The target is a nucleotidyltransferase from bacteria.

Target sequence: MAARIPVDRARIAEFCRRHHIRRLALFGSVLRDDFRPDSDVDVLVEFEPGRTPGLAFFSMQDELSELLGRRVDLNTPGDLSRYFRDEVLREAENQYVAA

Starting design, an antibody Fv with a heavy chain (VH) and a light chain (VL): VH: QVQLVQSGAEVKKPGSSVKVSCKASGYTFTSSPIHWVRQAPGQGLEWIGYIFTSTGRTEYNQKFKDKATITADESTNTAYMELSSLRSEDTAVYYCARVYGDNMYWGQGTLVTVSS VL: DIQMTQSPSTLSASVGDRVTITCSASSSVNYVHWYQQKPGKAPKLLIYTTSNLQSGVPARFSGSGSGTEFTLTISSLQPDDFATYYCHQMKRSPYTFGQGTKVEVK

Modelled complex:
């Protein structure tokens, strides 16, 4: 599946390096035909070991919303419902993976 | 030692404006946003908005979009909030706050009193 | 906007009581943050990300919950704990607070 919004991969990579993110991926409606002009963009992030943020996670959500031009719903794997986590992890489209 | 130090209390007449300052120290000013929160006397906390100090970009609670203007000056490590067309209901304590890591840092608050 | 509703608005309690404050969000927020505020002072962060105690906060404070329903618990109320408590969501702008719960002397 391909993202329904433009993504600046260079800006995303800079964002991820600055915030110690090893993987950033899109999932949910942004990858499907039911994505609407007013839809939030579901984003999955995995942090480098030992680098998981606390409150700063929510500032990242707003910064990433600016980068993507849409309201972002930022999630870690642990934030996902146990009932849907494995499906999301399989179907998410990577925008950044650390080397 | 992270500190947010705000300007002193202000007494203003209706229809005037006020600019509250929030000087940051003890951290890299551009590393996180500065938030503004108000509390009217005897009332709860209301989020006004924030500024990304690295870019100057702001976001506002729609309730305050036409009331508040948030700016920042990197050269002095200071954020500002200007309140325009003051009315008596704008009387409140105004706080700046910063989220970084697992911590939240608050300024001491600035009382703005609007009275004839 | 996500509405944060605290219950109760006012709570009368005695030293030693177990105090529970609830916070309900109008849509899922995943996490809340809890603040204590005393008159004339800035709010003080007690608990971030639902259940993590801020440095220096006594262990009698705890938080739990998920999705739309969250609680702050004081296991044995102390004199220093008479204050107003706020929950706060930072998932979606505007970053709304609950209306507050005043814990006062019975």
């Amino acid at each position: 599946m391909a993202a329904r919004i433009p993504v600046d991969r260079a800006r995303i990579a800079e964002f991820c390096r600055r915030h110690h993110i090893r993987r950033l991926a899109l999932f949910g409606s942004v990858l499907r035909d039911d994505f609407r002009p007013d839809s939030d963009v579901d984003v999955l992030v995995e942090f480098e070991p030992g680098r998981t943020p606390g409150l700063a996670f929510f500032s990242m959500q707003d910064e990433l919303s600016e980068l993507l031009g849409r309201r972002v719903d930022l999630n870690t794997p642990g934030d996902l419902s146990r009932y849907f986590r494995d499906e999301v992890l399989r179907e998410a489209e990577n925008q950044y993976v650390a080397a | 030692q992270v500190q947010l130090v705000q300007s002193g209390a202000e007494v203003k007449k209706p229809g005037s404006s006020v600019k509250v300052s929030c000087k940051a120290s003890g951290y890299t000013f551009t590393s996180s946003p500065i938030h503004w929160v108000r509390q009217a006397p005897g009332q709860g906390l209301e989020w006004i908005g924030y500024i990304f100090t690295s870019t100057g970009r702001t976001e506002y609670n729609q309730k305050f979009k036409d009331k508040a203007t948030i700016t920042a000056d990197e050269s002095t490590n200071t954020a500002y909030m200007e309140l325009s067309s003051l009315r008596s209901e704008d009387t409140a304590v105004y706080y700046c706050a910063r989220v970084y890591g697992d911590n939240m840092y608050w300024g001491q608050g600035t009382l703005v009193t609007v009275s004839s | 906007d996500i509405q944060m509703t605290q219950s109760p608005s006012t709570l009368s309690a005695s030293v030693g009581d177990r105090v529970t404050i609830t916070c309900s969000a109008s849509s899922s927020v995943n996490y809340v943050h809890w603040y204590q505020q005393k008159p004339g002072k800035a709010p003080k962060l007690l608990i971030y990300t639902t259940s993590n105690l801020q440095s220096g906060v006594p262990a009698r404070f705890s938080g739990s919950g998920s999705g739309t329903e969250f609680t702050l618990t004081i296991s044995s109320l102390q004199p220093d704990d008479f204050a107003t408590y706020y929950c706060h969501q930072m998932k979606r702008s505007p970053y709304t607070f609950g209306q507050g719960t005043k814990v006062e002397v019975k």

All structures here are computed models, and whether each change helped or hurt binding was likewise predicted by computation, never tested by measurement. Residues are numbered straight along each chain, not by an antibody numbering scheme.

## Round 1: VL Y31N and VL T49R

This round paired two light-chain replacements. In CDR-L1, VL Y31 lay against the target's F58 and D79 and hydrogen-bonded to D79. In CDR-L2, VL T49 only grazed G54. The pair ranked about the same as the starting design, which stayed the running best. N31 kept the hydrogen bond to D79 but lost the ring's packing, while R49 reached a salt bridge with D79, a hydrogen bond to T76 and contact with F57. The new contacts may have offset the lost ones, including VL H33's packing on L55, but the two replacements were not tested apart.

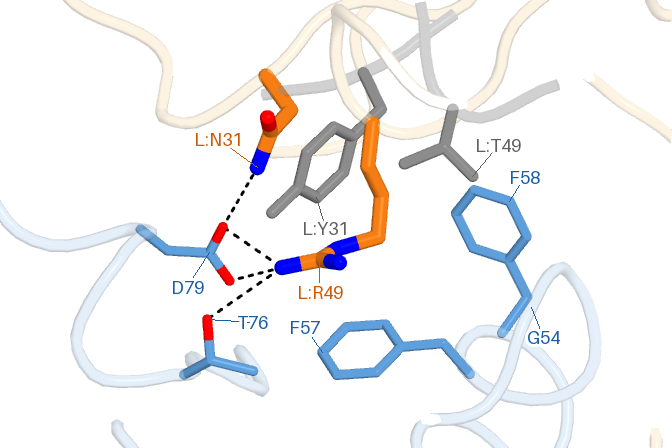
VL Y31N and T49R near target residues G54, F57, F58, T76 and D79, with the old side chains in gray, the new ones in orange and the target's residues in blue. The close-ups each come from a single predicted structure, whose polar contacts are dashed; the text goes by what most predictions agree on, which may be fewer bonds.

## Round 2: VL H33R

VL H33, also in CDR-L1, sat against L55 and F58, two hydrophobic residues on a target helix. The replacement put a longer, charged arginine there. It ranked worse than the starting design and was not kept. The model could not place R33 reliably, so its contacts are unknown. A likely reason is that a full positive charge gains little beside leucine and phenylalanine.

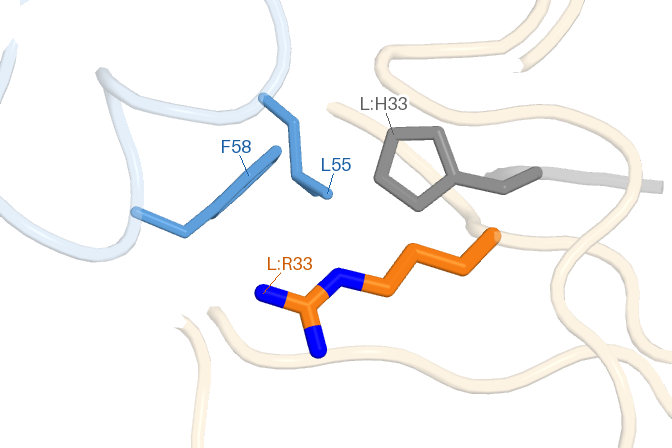
VL H33R beside target residues L55 and F58.

## Round 3: VL Y48M

VL Y48 is a framework residue, outside the CDR loops, yet its ring rested on the target's L55. Methionine is also largely hydrophobic, but flexible and without a ring. The replacement was predicted to weaken binding by a wide margin, and the starting design remained the running best. The position of M48 was too uncertain to read contacts from. Losing the broad, flat face of the tyrosine is a plausible cause.

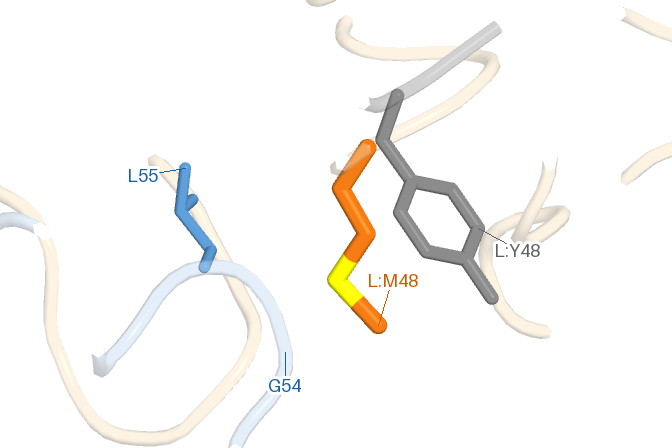
VL Y48M beside target residues G54 and L55.

## Round 4: VL S93R

In CDR-L3, VL S93 was a short side chain that scarcely met the target's R71. Arginine at this position could extend much further. The design ranked better and became the running best. R93 formed a salt bridge with D62 and a hydrogen bond to S65, and it packed along R71 despite the like charges. The most likely reason is reach: a small side chain with almost no contact gave way to a long one that met several target residues.

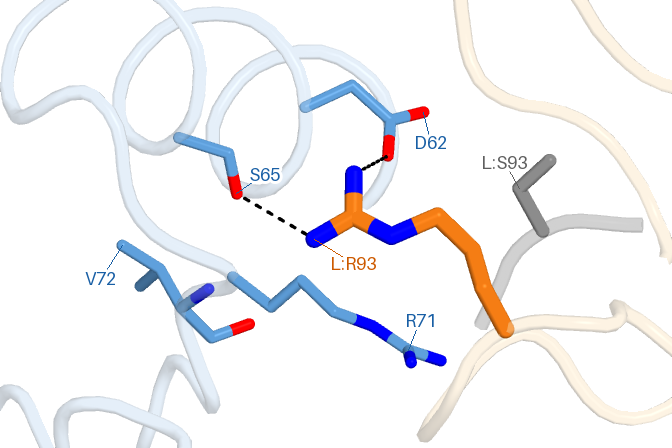
VL S93R among target residues D62, S65, R71 and V72.

## Round 5: VH R57Y

VH R57, in CDR-H2, packed against the target's E66 and formed a salt bridge with it. Tyrosine exchanged that charge for an aromatic ring. This replacement was predicted to strengthen binding, and it was carried forward. Y57 lay across both S65 and E66. The salt bridge was gone, so the gain probably came from the ring's wider contact with the helix, which seems to have been worth more here than one exposed ion pair.

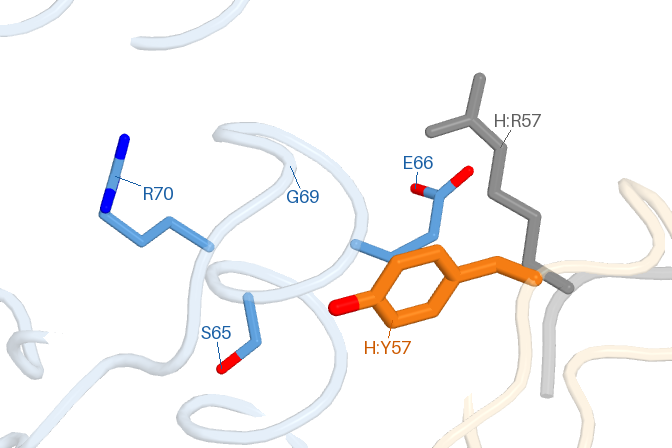
VH R57Y near target residues S65, E66, G69 and R70.

## Round 6: VH V99I

VH V99, in CDR-H3, packed on L55 and S59 of the target. Isoleucine has the same branched, hydrophobic character with one more carbon. The design ranked better than the running best and replaced it. I99 touched the same two residues, so the contact pattern alone does not explain the gain. A slightly fuller hydrophobic fit against L55 is a reasonable guess.

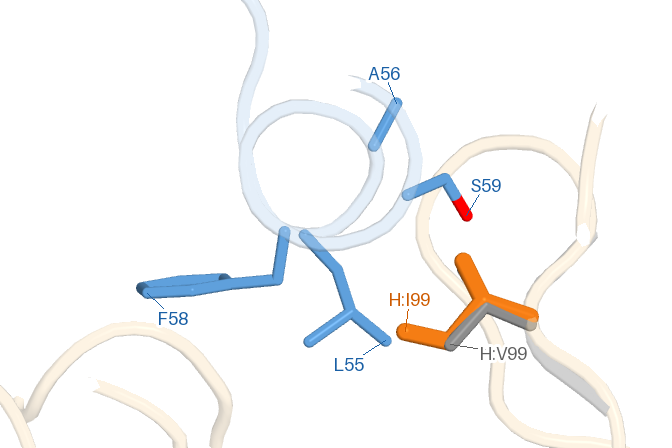
VH V99I near target residues L55, A56, F58 and S59.

## Round 7: VH S32L

VH S32, in CDR-H1, made only marginal contact with the target's S59. Leucine brought a larger, hydrophobic side chain to the same spot. The change made no clear difference to the ranking, and the running best stayed in place. L32 met S59 no more closely than the serine had, and the neighboring VH P33 no longer packed on D62. Extra bulk seems to help little where it finds no surface to cover.

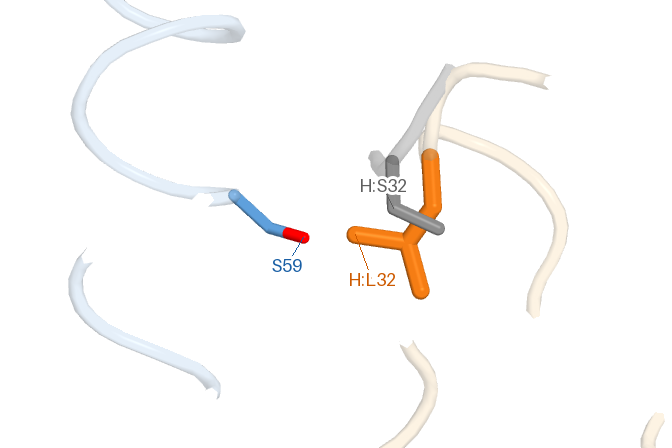
VH S32L beside target residue S59.

## Round 8: VL H33F

This round returned to VL H33, which still packed on L55 and F58. Phenylalanine kept an aromatic ring but removed the histidine's polar nitrogens. It ranked worse, so H33 was retained. F33 touched the same two target residues, and VL L45 even gained contact with L55. The contacts therefore do not explain the loss. At most, they suggest that an aromatic ring is not enough at this position.

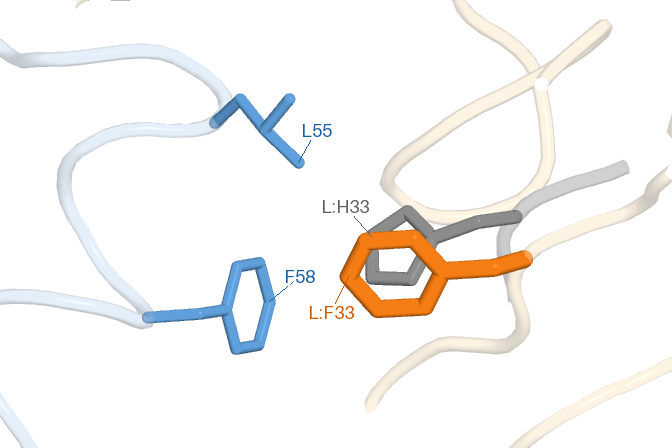
VL H33F beside target residues L55 and F58.

## Round 9: VH Y57F

VH Y57, now part of the running best, covered S65 and E66. Phenylalanine differs from it only by the missing hydroxyl. The two ranked about the same, and Y57 stayed. F57 still lay on S65 and E66 and also touched G69, while VH Y50 lost its hydrogen bond to D62. The ring, common to both versions, probably matters more here than the hydroxyl.

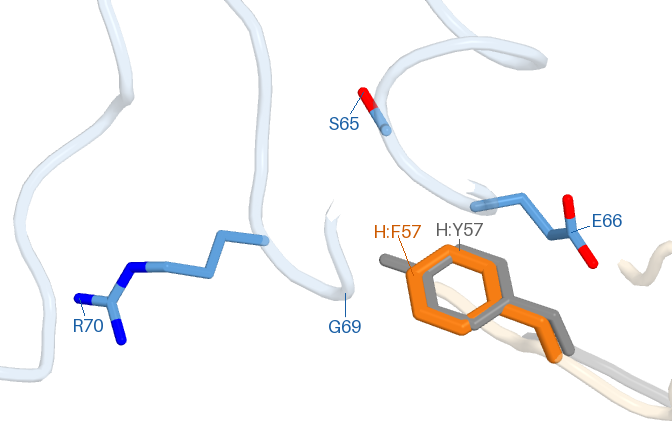
VH Y57F near target residues S65, E66, G69 and R70.

## Round 10: VH F29S and VH T55S

Two heavy-chain replacements came together. VH F29, in CDR-H1, had no steady contact with the target. VH T55, in CDR-H2, hydrogen-bonded to E66 and packed on it. The pair was predicted to strengthen binding, and both serines were carried forward. S29 still made no steady contact, and S55 kept the hydrogen bond but not the packing. Elsewhere, VH S31 gained a hydrogen bond to E63 and VH I99 reached F58. Those gains may account for the better ranking, but this round cannot say which serine brought them.

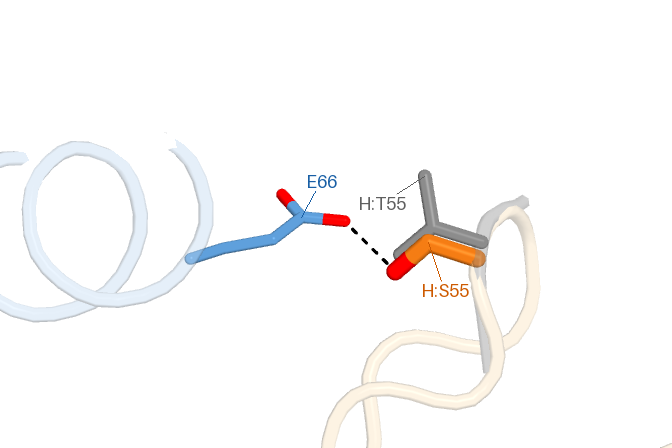
VH T55S beside target residue E66.

## Round 11: VH Y50K and VL Y95W

Here one replacement fell on each chain. VH Y50 packed on D62 and hydrogen-bonded to it; VL Y95 did the same and also hydrogen-bonded to Q61. The double replacement ranked far worse, and both tyrosines stayed. K50 formed a salt bridge with D62, but W95 hardly met that residue and lost both hydrogen bonds. The new ion pair apparently did not make up for what the two tyrosines had provided, though the share of each change is unknown.

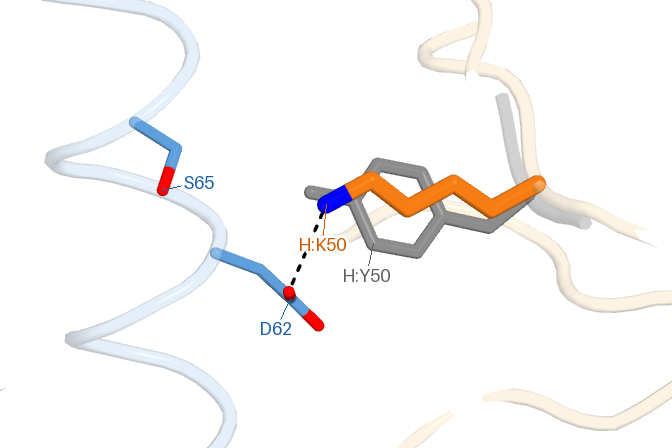
VH Y50K near target residues D62 and S65.

## Round 12: VH Y57R

VH Y57 now packed on S65, E66 and G69. This replacement put back the arginine of the starting design, in a background that had since changed. It was predicted to weaken binding greatly, and the tyrosine was kept. R57 touched only E66, this time without a salt bridge, and VL R93 lost a hydrogen bond to the backbone of V72. As in round 5, the broad contact of a ring appears to suit this stretch better than a positive charge.

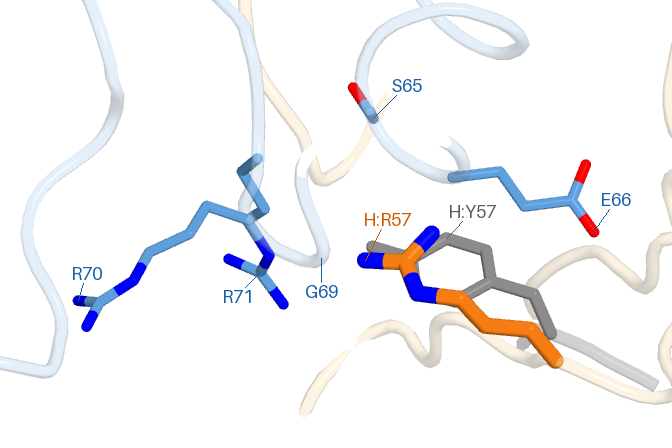
VH Y57R near target residues S65, E66, G69, R70 and R71.

## Round 13: VH S31N and VH Y57P

VH S31 packed on E63 and hydrogen-bonded to it, while VH Y57 covered S65, E66 and G69. Both were replaced at once. The result ranked worse than the running best, which was left unchanged. N31 preserved both contacts with E63, whereas P57 reached only E66, and VH I99 lost its contact with F58. The smaller footprint of proline is the likelier cause, although the pair was not separated.

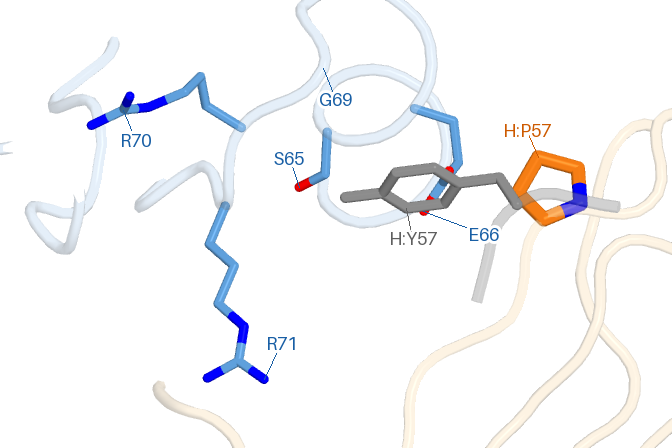
VH Y57P near target residues S65, E66, G69, R70 and R71.

## Round 14: VL R93H

VL R93 had a salt bridge with D62, hydrogen bonds to S65 and the backbone of V72, and packing on R71. Histidine is shorter and carries less positive charge. The ranking barely moved, and arginine stayed. H93 kept only the packing on R71. That shared contact, which the original serine nearly lacked, may be what counts most at this position.

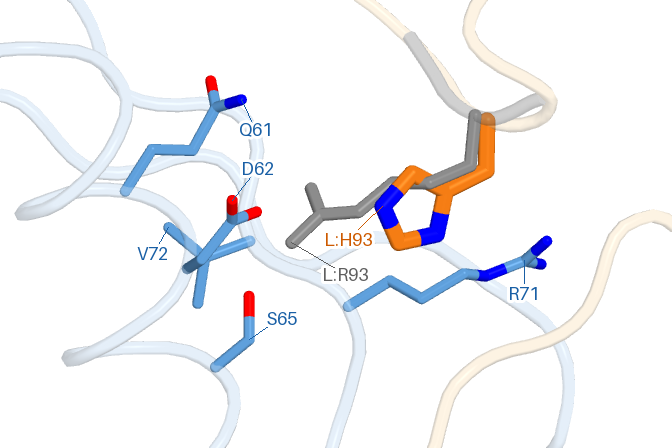
VL R93H among target residues Q61, D62, S65, R71 and V72.

## Round 15: VL R92Y

VL R92, next to it in CDR-L3, formed salt bridges with D40 and D73. Tyrosine gave up the charge. The outcome was roughly even, so the running best was unchanged. Y92 made only slight contact with D73, yet the neighboring VL K91 gained a backbone hydrogen bond to Q61. The salt bridges of R92 seem to add little, perhaps because ion pairs at a watery surface pay a cost in lost hydration.

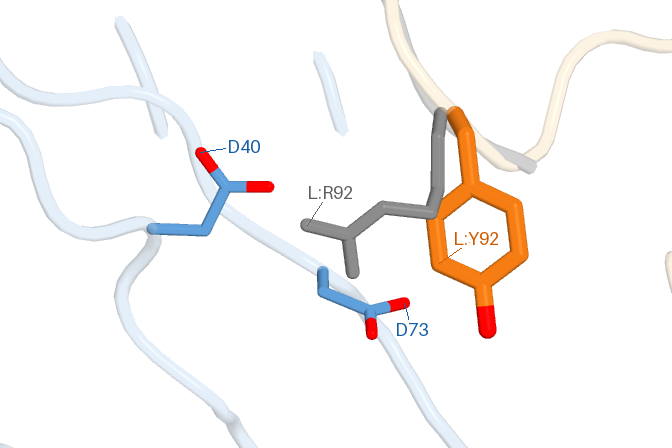
VL R92Y near target residues D40 and D73.

## Round 16: VH S55T

VH S55 hydrogen-bonded to E66. This replacement restored the threonine of the starting design, adding one methyl group. It ranked level with the running best, and serine stayed. T55 kept the hydrogen bond and regained packing on E66. Either small hydroxyl side chain appears to serve, which hints that T55S was not the main source of the gain in round 10.

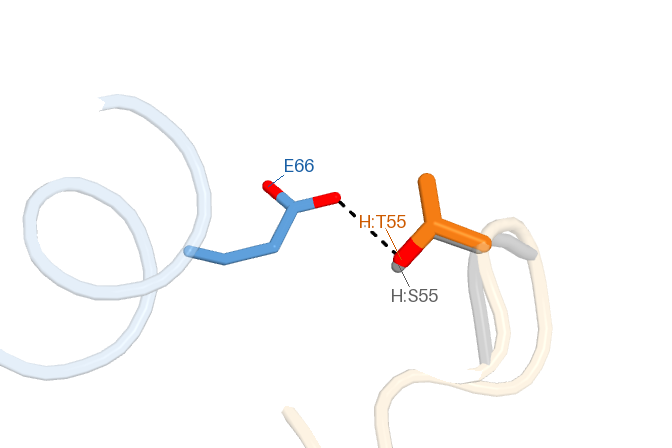
VH S55T beside target residue E66.

## The final design

The overall best is the design from round 10. It carries VL S93R and VH R57Y, V99I, F29S and T55S, and it ranked far better than the starting design.

Final design: VH: QVQLVQSGAEVKKPGSSVKVSCKASGYTSTSSPIHWVRQAPGQGLEWIGYIFTSSGYTEYNQKFKDKATITADESTNTAYMELSSLRSEDTAVYYCARIYGDNMYWGQGTLVTVSS VL: DIQMTQSPSTLSASVGDRVTITCSASSSVNYVHWYQQKPGKAPKLLIYTTSNLQSGVPARFSGSGSGTEFTLTISSLQPDDFATYYCHQMKRRPYTFGQGTKVEVK

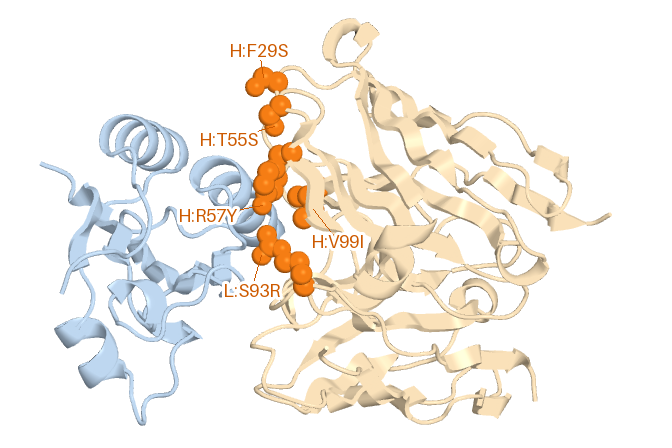
The whole final complex, with the target in pale blue, the binder in pale orange and the side chains that differ from the start as orange spheres.

## What this target wants from a binder

The predictions favor a binder that covers the hydrophobic patch around L55 and F58 and meets the acidic helix beside it, from D62 to E66, mainly with aromatic and polar side chains.

At the patch, VH 99 favors a branched hydrophobic residue, with isoleucine ahead of valine. VL 48 favors tyrosine over methionine, and VL 33 favors histidine over both arginine and phenylalanine.

Along the helix, VH 57 wants an aromatic ring: tyrosine and phenylalanine ranked alike, arginine lost to tyrosine twice, and proline fell behind in a paired change. VH 55 accepts serine or threonine. VL 93 wants a side chain long enough to pack on R71, whether arginine or histidine. VH Y50 and VL Y95 are best kept together around D62, since only their joint replacement was tried.

The main thing to avoid is trading a well-packed ring for a charge just because an acid is nearby. Salt bridges with E66, D62 or D73 did not reliably bring a better ranking.